The target is a bacterial RNA-binding protein, or possibly one domain of it. Its site consists of a strand near the N-terminus, the loop that follows, a neighboring helix and the C-terminal tail.

Target sequence: MTTLAFALDGEYIELKSLLKLTDLVSSGGEAKVVIDDGQVTVDGQVETRKACKIRLGQVVEFAGTRILIEAP

The binder is an antibody Fv, numbered sequentially along each chain rather than by an antibody convention.

Starting design: VH: EVQLLESGGGLVQPGGSLRLSCAASGFTLKKNVMSWVRQAPGKGLEWVSSIINIDDSIYYADSVKGRFTISRDNSKNTLYLQMNSLRAEDTAVYYCARRPLVVPVGEPYGPVWGQGTTVTVSS VL: QAVLTQPASLSASPGASASLTCTLRSGISVGSYNIYWYQQKPGSPPQYLLRYRSDSDKQQGSGVPSRFSGSKDASANAGILLISGLQSEDEADYYCMIYRSYAYVFGGGTKLTVL

Predicted complex (target, then binder):
């Protein structure tokens, strides 16, 4: 289990963009596929909405990586 | 270790152009927010521009929009600032700065700054 | 309208404490931000001192003495840099900064004089 912190500069980031900016997927298309397949959790719940808004204090998990959403 | 080294400063006349470079070592530009910050003589710090190196998002201060262009060359691990239509008020020390977008938990988020390069715009 | 406001100057005696304020513009809550502090001496680049978001989420810069500390005053919508046990070497300009929309947003700086 790898734990990363992502520095969120705005009110939110869309889940697909988060996966791309953390380099966990190589493209927006790959992000859509893995989210659609139910491989991503947000705060412990499977999330299938590619445009789900992710905010400060949330936790996203994918492929053995845990991402903490923190202020920059 | 993470280091940033600015170069390309100098004396230029109003209306002229300069290109600043910032050579990065100890990290790759990917997964970072790279920025230029300047300080005019006797004045405070002013953010100029940022680029998010993974997806090419680019942001400029209003004072430089349309005149300055930030860019990078990831193969050379180098950040650039192309400055056109220079004015006397652009006279400043220009710093390159790096902030991680993603870090392992427990690592510092604080920016790393270069030593600066001086731009003087004067007749 | 400035996003961050700092008093232009502050004086304090050696051995005393100085409390430097960094007030955020109305509509921008101090509670949401890491407040970064920098020290700058004449002829030198700014040096990172610390950041403060909360007592459980803060960071001291490498080599920065513990007499430098951060806090917030929510009622004043302000970040605070406290320098205790002032020494003559603490005479410098002090800048606060927040990250906002991928920009570095700086205060105007406070010149601290140690008399």

All structures and binding effects here come from computation, not measurement. At the start, heavy CDR-H3 runs along the target strand, making backbone hydrogen bonds to T3, A5 and A7. CDR-H1 pairs with target D23, CDR-H2 rests on target L21, and the light chain surrounds the target's terminal P72. Each mutant is made from, and compared with, the best design so far, called the parent.

## Mutant 1

A change is made to the binder: heavy R99->T/light Y99->A. The arginine forms a salt bridge with target D9, and the tyrosine lies against target P72. The predicted outcome for binding is a large decline.

Threonine makes no steady contact, while alanine still reaches P72. The lost charge pair may contribute, but the two mutations cannot be separated.

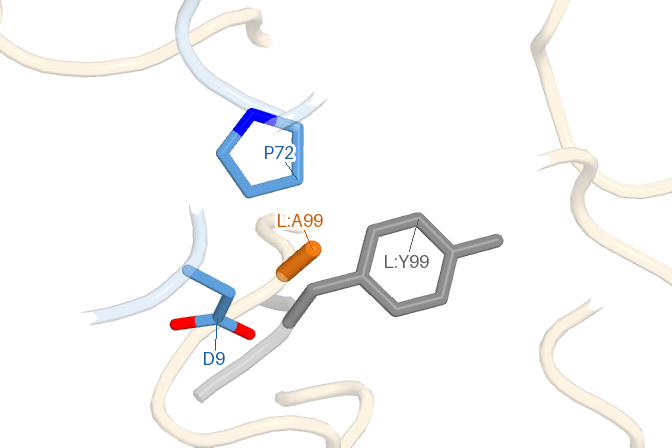
Light Y99->A near target D9 and P72, with the old side chain gray, the new one orange and target residues blue. Here and below, any dashes link polar atoms that lie close in one sampled model; the description keeps to bonds found in a majority of the models.

## Mutant 2

Heavy L101->H/P104->G replaces a leucine touching target F6 and L21 and a proline grazing T3 and L4. What this does to predicted binding is leave it about as it is.

Histidine keeps F6 and the backbone bond to A7, and trades L21 for a hydrogen bond to D9. Heavy V105 loses its backbone bond to target T3, so gains and losses may cancel.

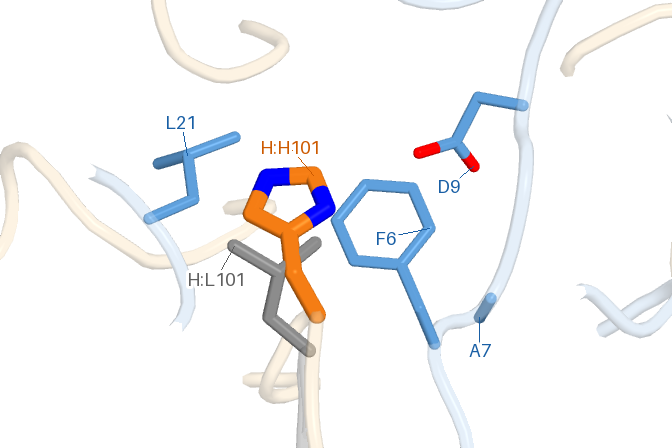
Heavy L101->H near target F6, A7, D9 and L21.

## Mutant 3

Heavy P104 and V105 lie by target T3 and L4, and light Y99 by P72. Swapping in heavy P104->D/V105->I/light Y99->L is expected to leave an about equally good binder.

Isoleucine additionally reaches target A5 and L68, while the other two keep the old contacts. The broader packing brings no evident gain in this combination.

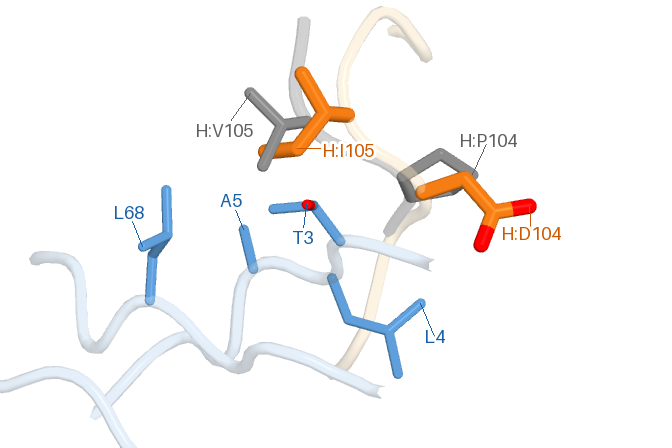
Heavy V105->I/P104->D near target T3, L4, A5 and L68.

## Mutant 4

Heavy R99 pairs with target D9, and heavy V103 bonds to the backbone of A5. Once heavy R99->Y/V103->I is introduced, the binder becomes weaker in the model.

Isoleucine preserves the backbone bond. Tyrosine settles against target A7 and P72, and heavy L101 stops packing against F6 and L21. The new contacts probably fail to repay that loss and the missing salt bridge.

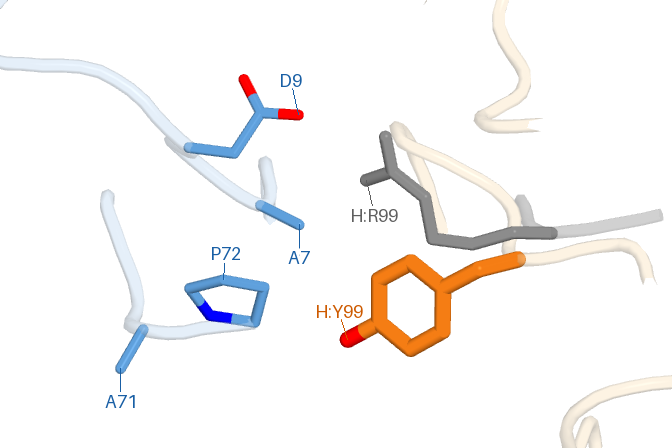
Heavy R99->Y near target A7, D9, A71 and P72.

## Mutant 5

Heavy K31 pairs with target D23, heavy I54 touches L21, and heavy V105 covers T3 and L4. The thing to know about heavy K31->P/I54->L/V105->L is that it leaves the predicted interaction about the same.

Heavy P31 and L54 both meet target L21, and heavy L105 exchanges L4 for L68. The lysine's salt bridge seems dispensable or offset by this packing.

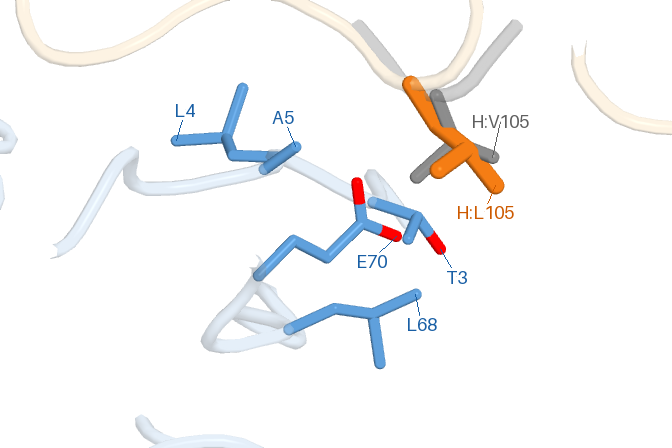
Heavy V105->L near target T3, L4 and L68.

## Mutant 6

The change is heavy R99->A/P104->S/light R53->M. The old residues respectively pair with target D9, graze T3 and L4, and rest against A71. The computed outcome is a decline in binding.

Serine stays as peripheral as proline, and neither alanine nor methionine holds the target. Losing both arginines' contacts is a plausible cause.

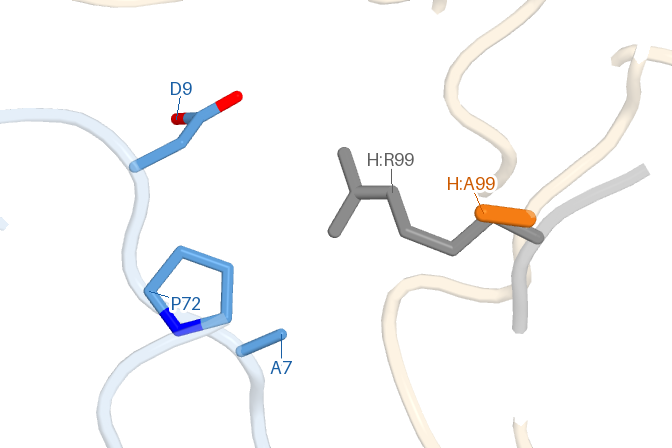
Heavy R99->A near target A7, D9 and P72.

## Mutant 7

Heavy Y109->P/light R53->Y/Y99->W alters a CDR-H3 tyrosine skimming the target's strand and tail, plus two light residues touching A71 and P72. Its predicted effect is to weaken binding.

The new aromatic rings keep the old contacts, but proline has none, and heavy L101 comes off target F6. Proline's constrained backbone may disturb the loop.

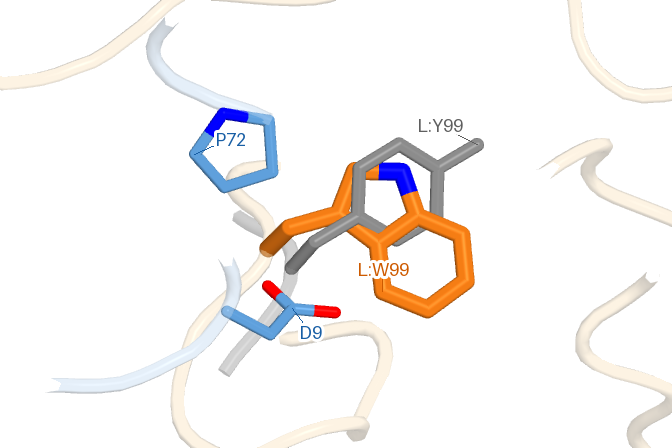
Light Y99->W near target D9 and P72.

## Mutant 8

Heavy R99 pairs with target D9, heavy Y109 skims the strand and tail, and light A103 has no lasting contact. Swapping in heavy R99->F/Y109->A/light A103->G leaves predicted binding roughly equal.

Phenylalanine meets target P72, the two small residues make no contact, and light Y99 now leans on D9. The salt bridge can apparently be spared in some settings, though the contacts do not show why.

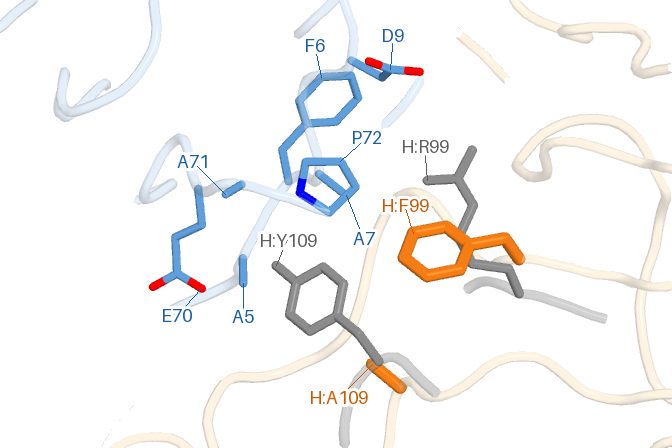
Heavy R99->F/Y109->A near target F6, A7, D9, E70 and P72.

## Mutant 9

Heavy R99->F/light R53->F replaces the arginines facing target D9 and A71. Once it is introduced, the binder is predicted to become weaker.

The rings lie against target P72 and A71, but the D9 salt bridge goes, as does the one between heavy K30 and target D23. Mutant 8 has the same heavy F99, so the accompanying mutations appear to make the difference.

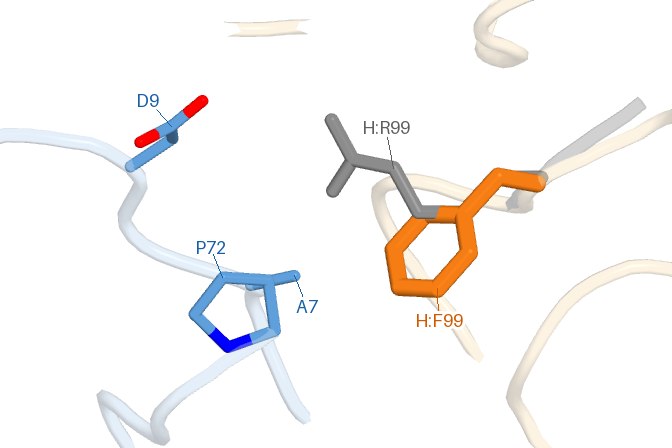
Heavy R99->F near target A7, D9 and P72.

## Mutant 10

Heavy K30 pairs with target D23, heavy L101 touches F6 and L21, and light S101 brushes D9. The thing to know about heavy K30->R/L101->R/light S101->H is that it strengthens the modelled interaction. This mutant becomes the parent.

Heavy R101 keeps F6 and the backbone bond to A7 while adding a salt bridge to D9. The other two new residues make no steady contact. Elsewhere, heavy I52 gains target D9 and light Y102 gains G10. Extra positive charge beside the acidic D9 is the likeliest benefit, although it is not isolated.

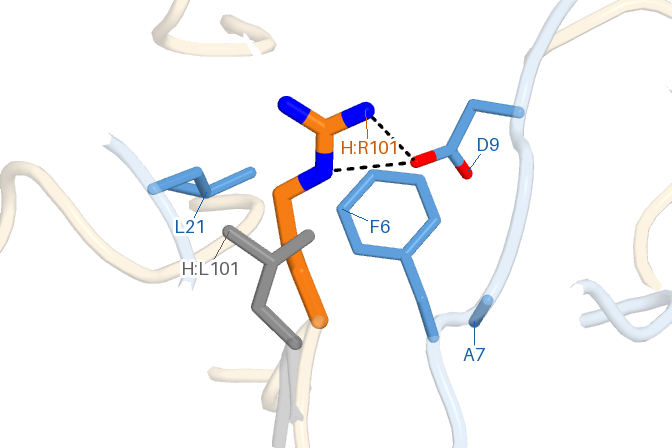
Heavy L101->R near target F6, A7, D9 and L21.

## Mutant 11

The binder receives heavy I52->N/light Y36->F, at residues resting against target D9 and P72 respectively. The predicted outcome is a steep decline in binding.

Both contacts disappear, and light Y102 leaves target G10. Phenylalanine lacks only tyrosine's hydroxyl, which suggests that this polar group matters near P72, but the heavy mutation may share the blame.

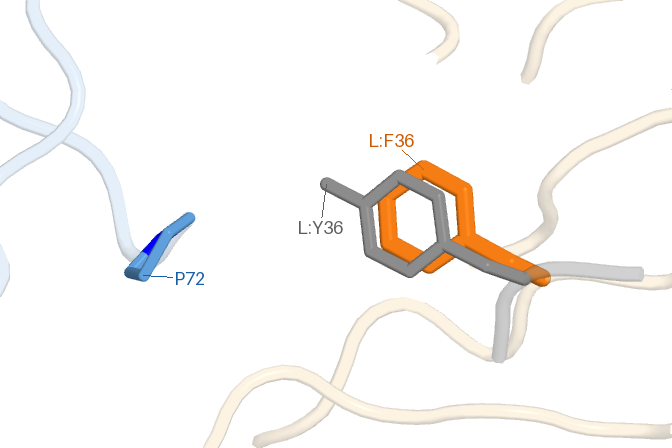
Light Y36->F near target P72.

## Mutant 12

Heavy G110->E/light Y99->K changes a glycine with no steady contact and the CDR-L3 tyrosine on target P72. What it does to computed binding is strengthen it, and both mutations are carried forward.

Lysine forms a salt bridge with target D9 and hydrogen-bonds to its backbone, again suggesting that this loop welcomes positive charge. Glutamate stays off the target but could act indirectly: its neighbor, heavy Y109, gains a bond to the backbone of F6.

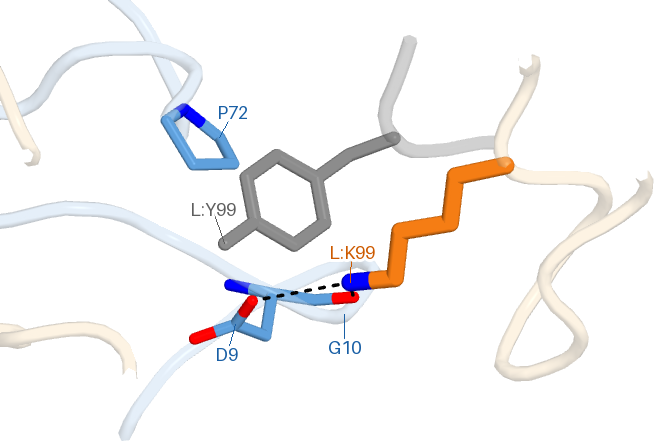
Light Y99->K near target D9, G10 and P72.

## Mutant 13

Heavy P100 grazes target A7, while light Y36 touches P72 and now hydrogen-bonds to its backbone. Swapping in heavy P100->Y/light Y36->W is predicted to leave a much weaker binder.

The new tyrosine finds no partner, tryptophan only brushes P72, and heavy R101 loses its salt bridge to target D9. The missing hydrogen bond and a reshaped CDR-H3 are both possible causes.

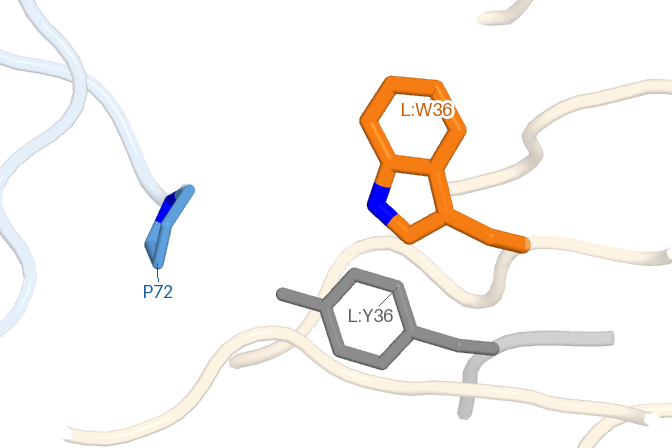
Light Y36->W near target P72.

## Mutant 14

Heavy R101 engages target F6, A7 and D9, while heavy Y109 packs and hydrogen-bonds across the strand and tail. Once heavy R101->N/Y109->V is introduced, modelled binding becomes far weaker.

Asparagine keeps the backbone bond to A7 and touches L21, but gives up F6 and D9. Valine holds nothing. These shorter side chains probably cannot span the site as the old ones do.

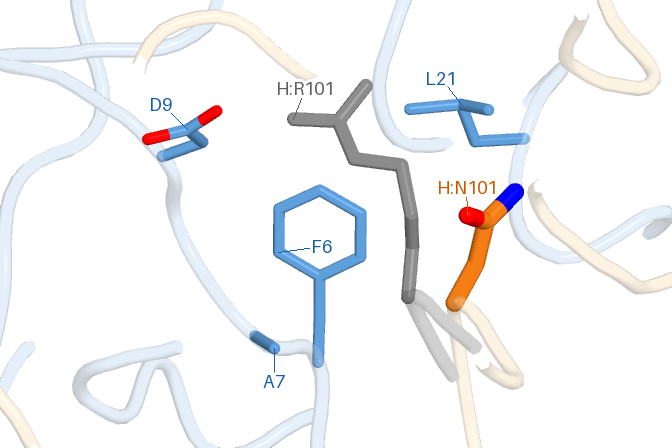
Heavy R101->N near target F6, A7, D9 and L21.

## Mutant 15

Light Y36 holds target P72, and light Y104 lightly touches D9. The point about light Y36->R/Y104->N is that it leaves predicted binding essentially alone.

Asparagine makes no steady contact. Arginine gives up the packing but keeps the hydrogen bond to the P72 backbone. Together with the phenylalanine and tryptophan results, this suggests that a well-placed donor matters more here than a ring.

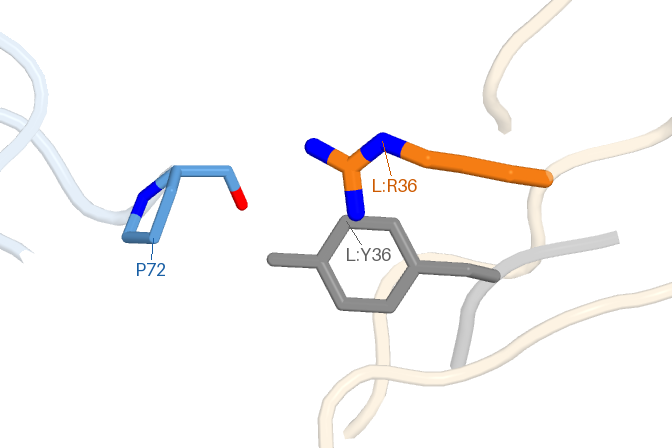
Light Y36->R near target P72.

## Mutant 16

The change is heavy N53->D/V105->F. The CDR-H2 asparagine has no stable contact, and the valine touches target T3 and bonds to its backbone. The predicted outcome is improved binding, making this the parent.

Aspartate rests against target L21, and phenylalanine keeps T3 while reaching L68. The ring may cover this nonpolar patch well, but isoleucine and leucine also reach L68 without a net gain, so the aspartate may matter too.

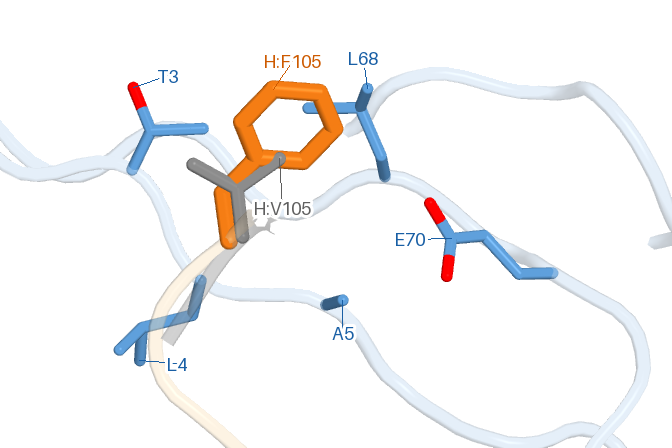
Heavy V105->F near target T3, L4, A5 and L68.

## Mutant 17

Heavy I54->F/P100->F/light N34->A replaces an isoleucine lying against target K20 and L21 and two residues grazing A7 and A71. Its predicted effect is to weaken binding greatly.

No reliable bound arrangement emerges, so contacts cannot explain the result. As in mutant 13, an aromatic residue replaces heavy P100, hinting that the proline helps shape CDR-H3.

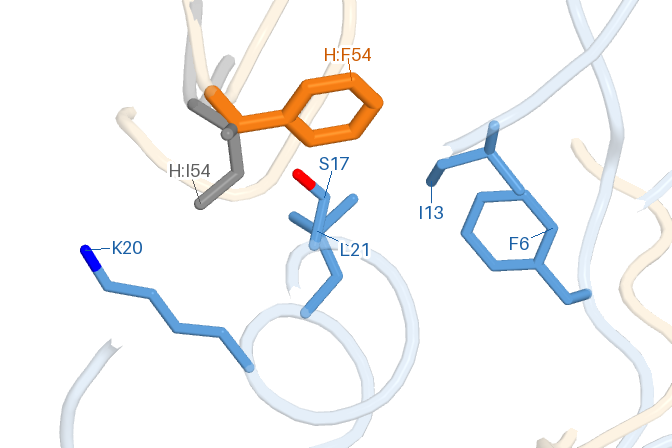
Heavy I54->F, laid onto the parent's pose, near target F6, I13, S17, K20 and L21.

## Mutant 18

Heavy R99 pairs with target D9 and touches P72, while heavy F105 covers T3 and L68. Swapping in heavy R99->H/F105->H is expected to leave a weaker binder.

Heavy H105 retains phenylalanine's contacts, but heavy H99 has none, and heavy R101 also loses its salt bridge to D9. Histidine is shorter than arginine and mostly neutral, so a looser grip on D9 is the likely cause.

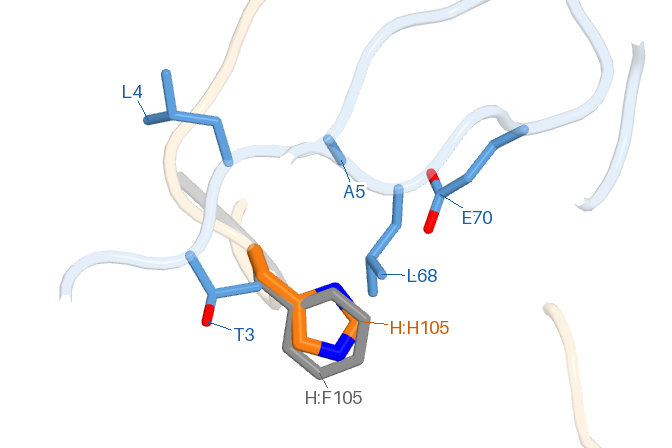
Heavy F105->H near target T3, L4, A5 and L68.

## What the target wants

The best design is mutant 16, carrying heavy K30->R/N53->D/L101->R/V105->F/G110->E and light Y99->K/S101->H. It is predicted to bind far better than the start, with a confidently modelled interface.

Final design: VH: EVQLLESGGGLVQPGGSLRLSCAASGFTLRKNVMSWVRQAPGKGLEWVSSIIDIDDSIYYADSVKGRFTISRDNSKNTLYLQMNSLRAEDTAVYYCARRPRVVPFGEPYEPVWGQGTTVTVSS VL: QAVLTQPASLSASPGASASLTCTLRSGISVGSYNIYWYQQKPGSPPQYLLRYRSDSDKQQGSGVPSRFSGSKDASANAGILLISGLQSEDEADYYCMIKRHYAYVFGGGTKLTVL

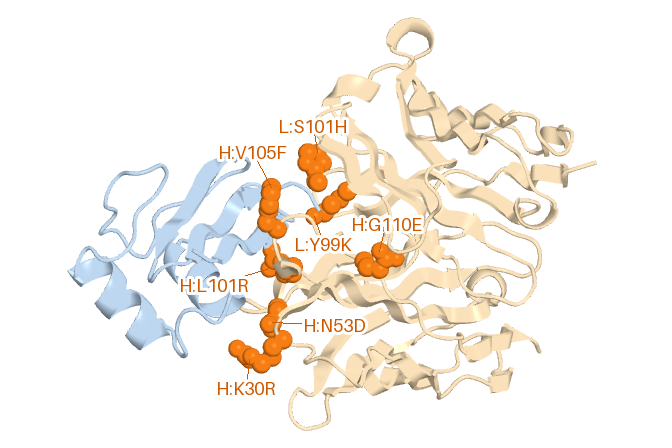
The whole final complex, with the target pale blue, the binder pale orange and side chains that differ from the start as orange spheres.

The predictions favor long, positively charged side chains around target D9, supplied by heavy R99, heavy R101 and light K99. They also favor a CDR-H3 that pairs with the target strand through the backbones of heavy positions 101, 103 and 105. Around that pairing, the best design places nonpolar heavy V102 against target L4, F6 and T22, heavy F105 against T3 and L68, and heavy I54 against the helix. Heavy Y109 offers both a ring and hydrogen bonding between strand and tail, and light position 36 appears to need a donor that reaches the backbone of target P72.

The predictions generally disfavor removing positive charge near D9, putting aromatic residues at heavy position 100, using phenylalanine or tryptophan at light position 36, and shortening heavy Y109 once it is engaged. Because every mutant combines mutations, each of these preferences remains an inference.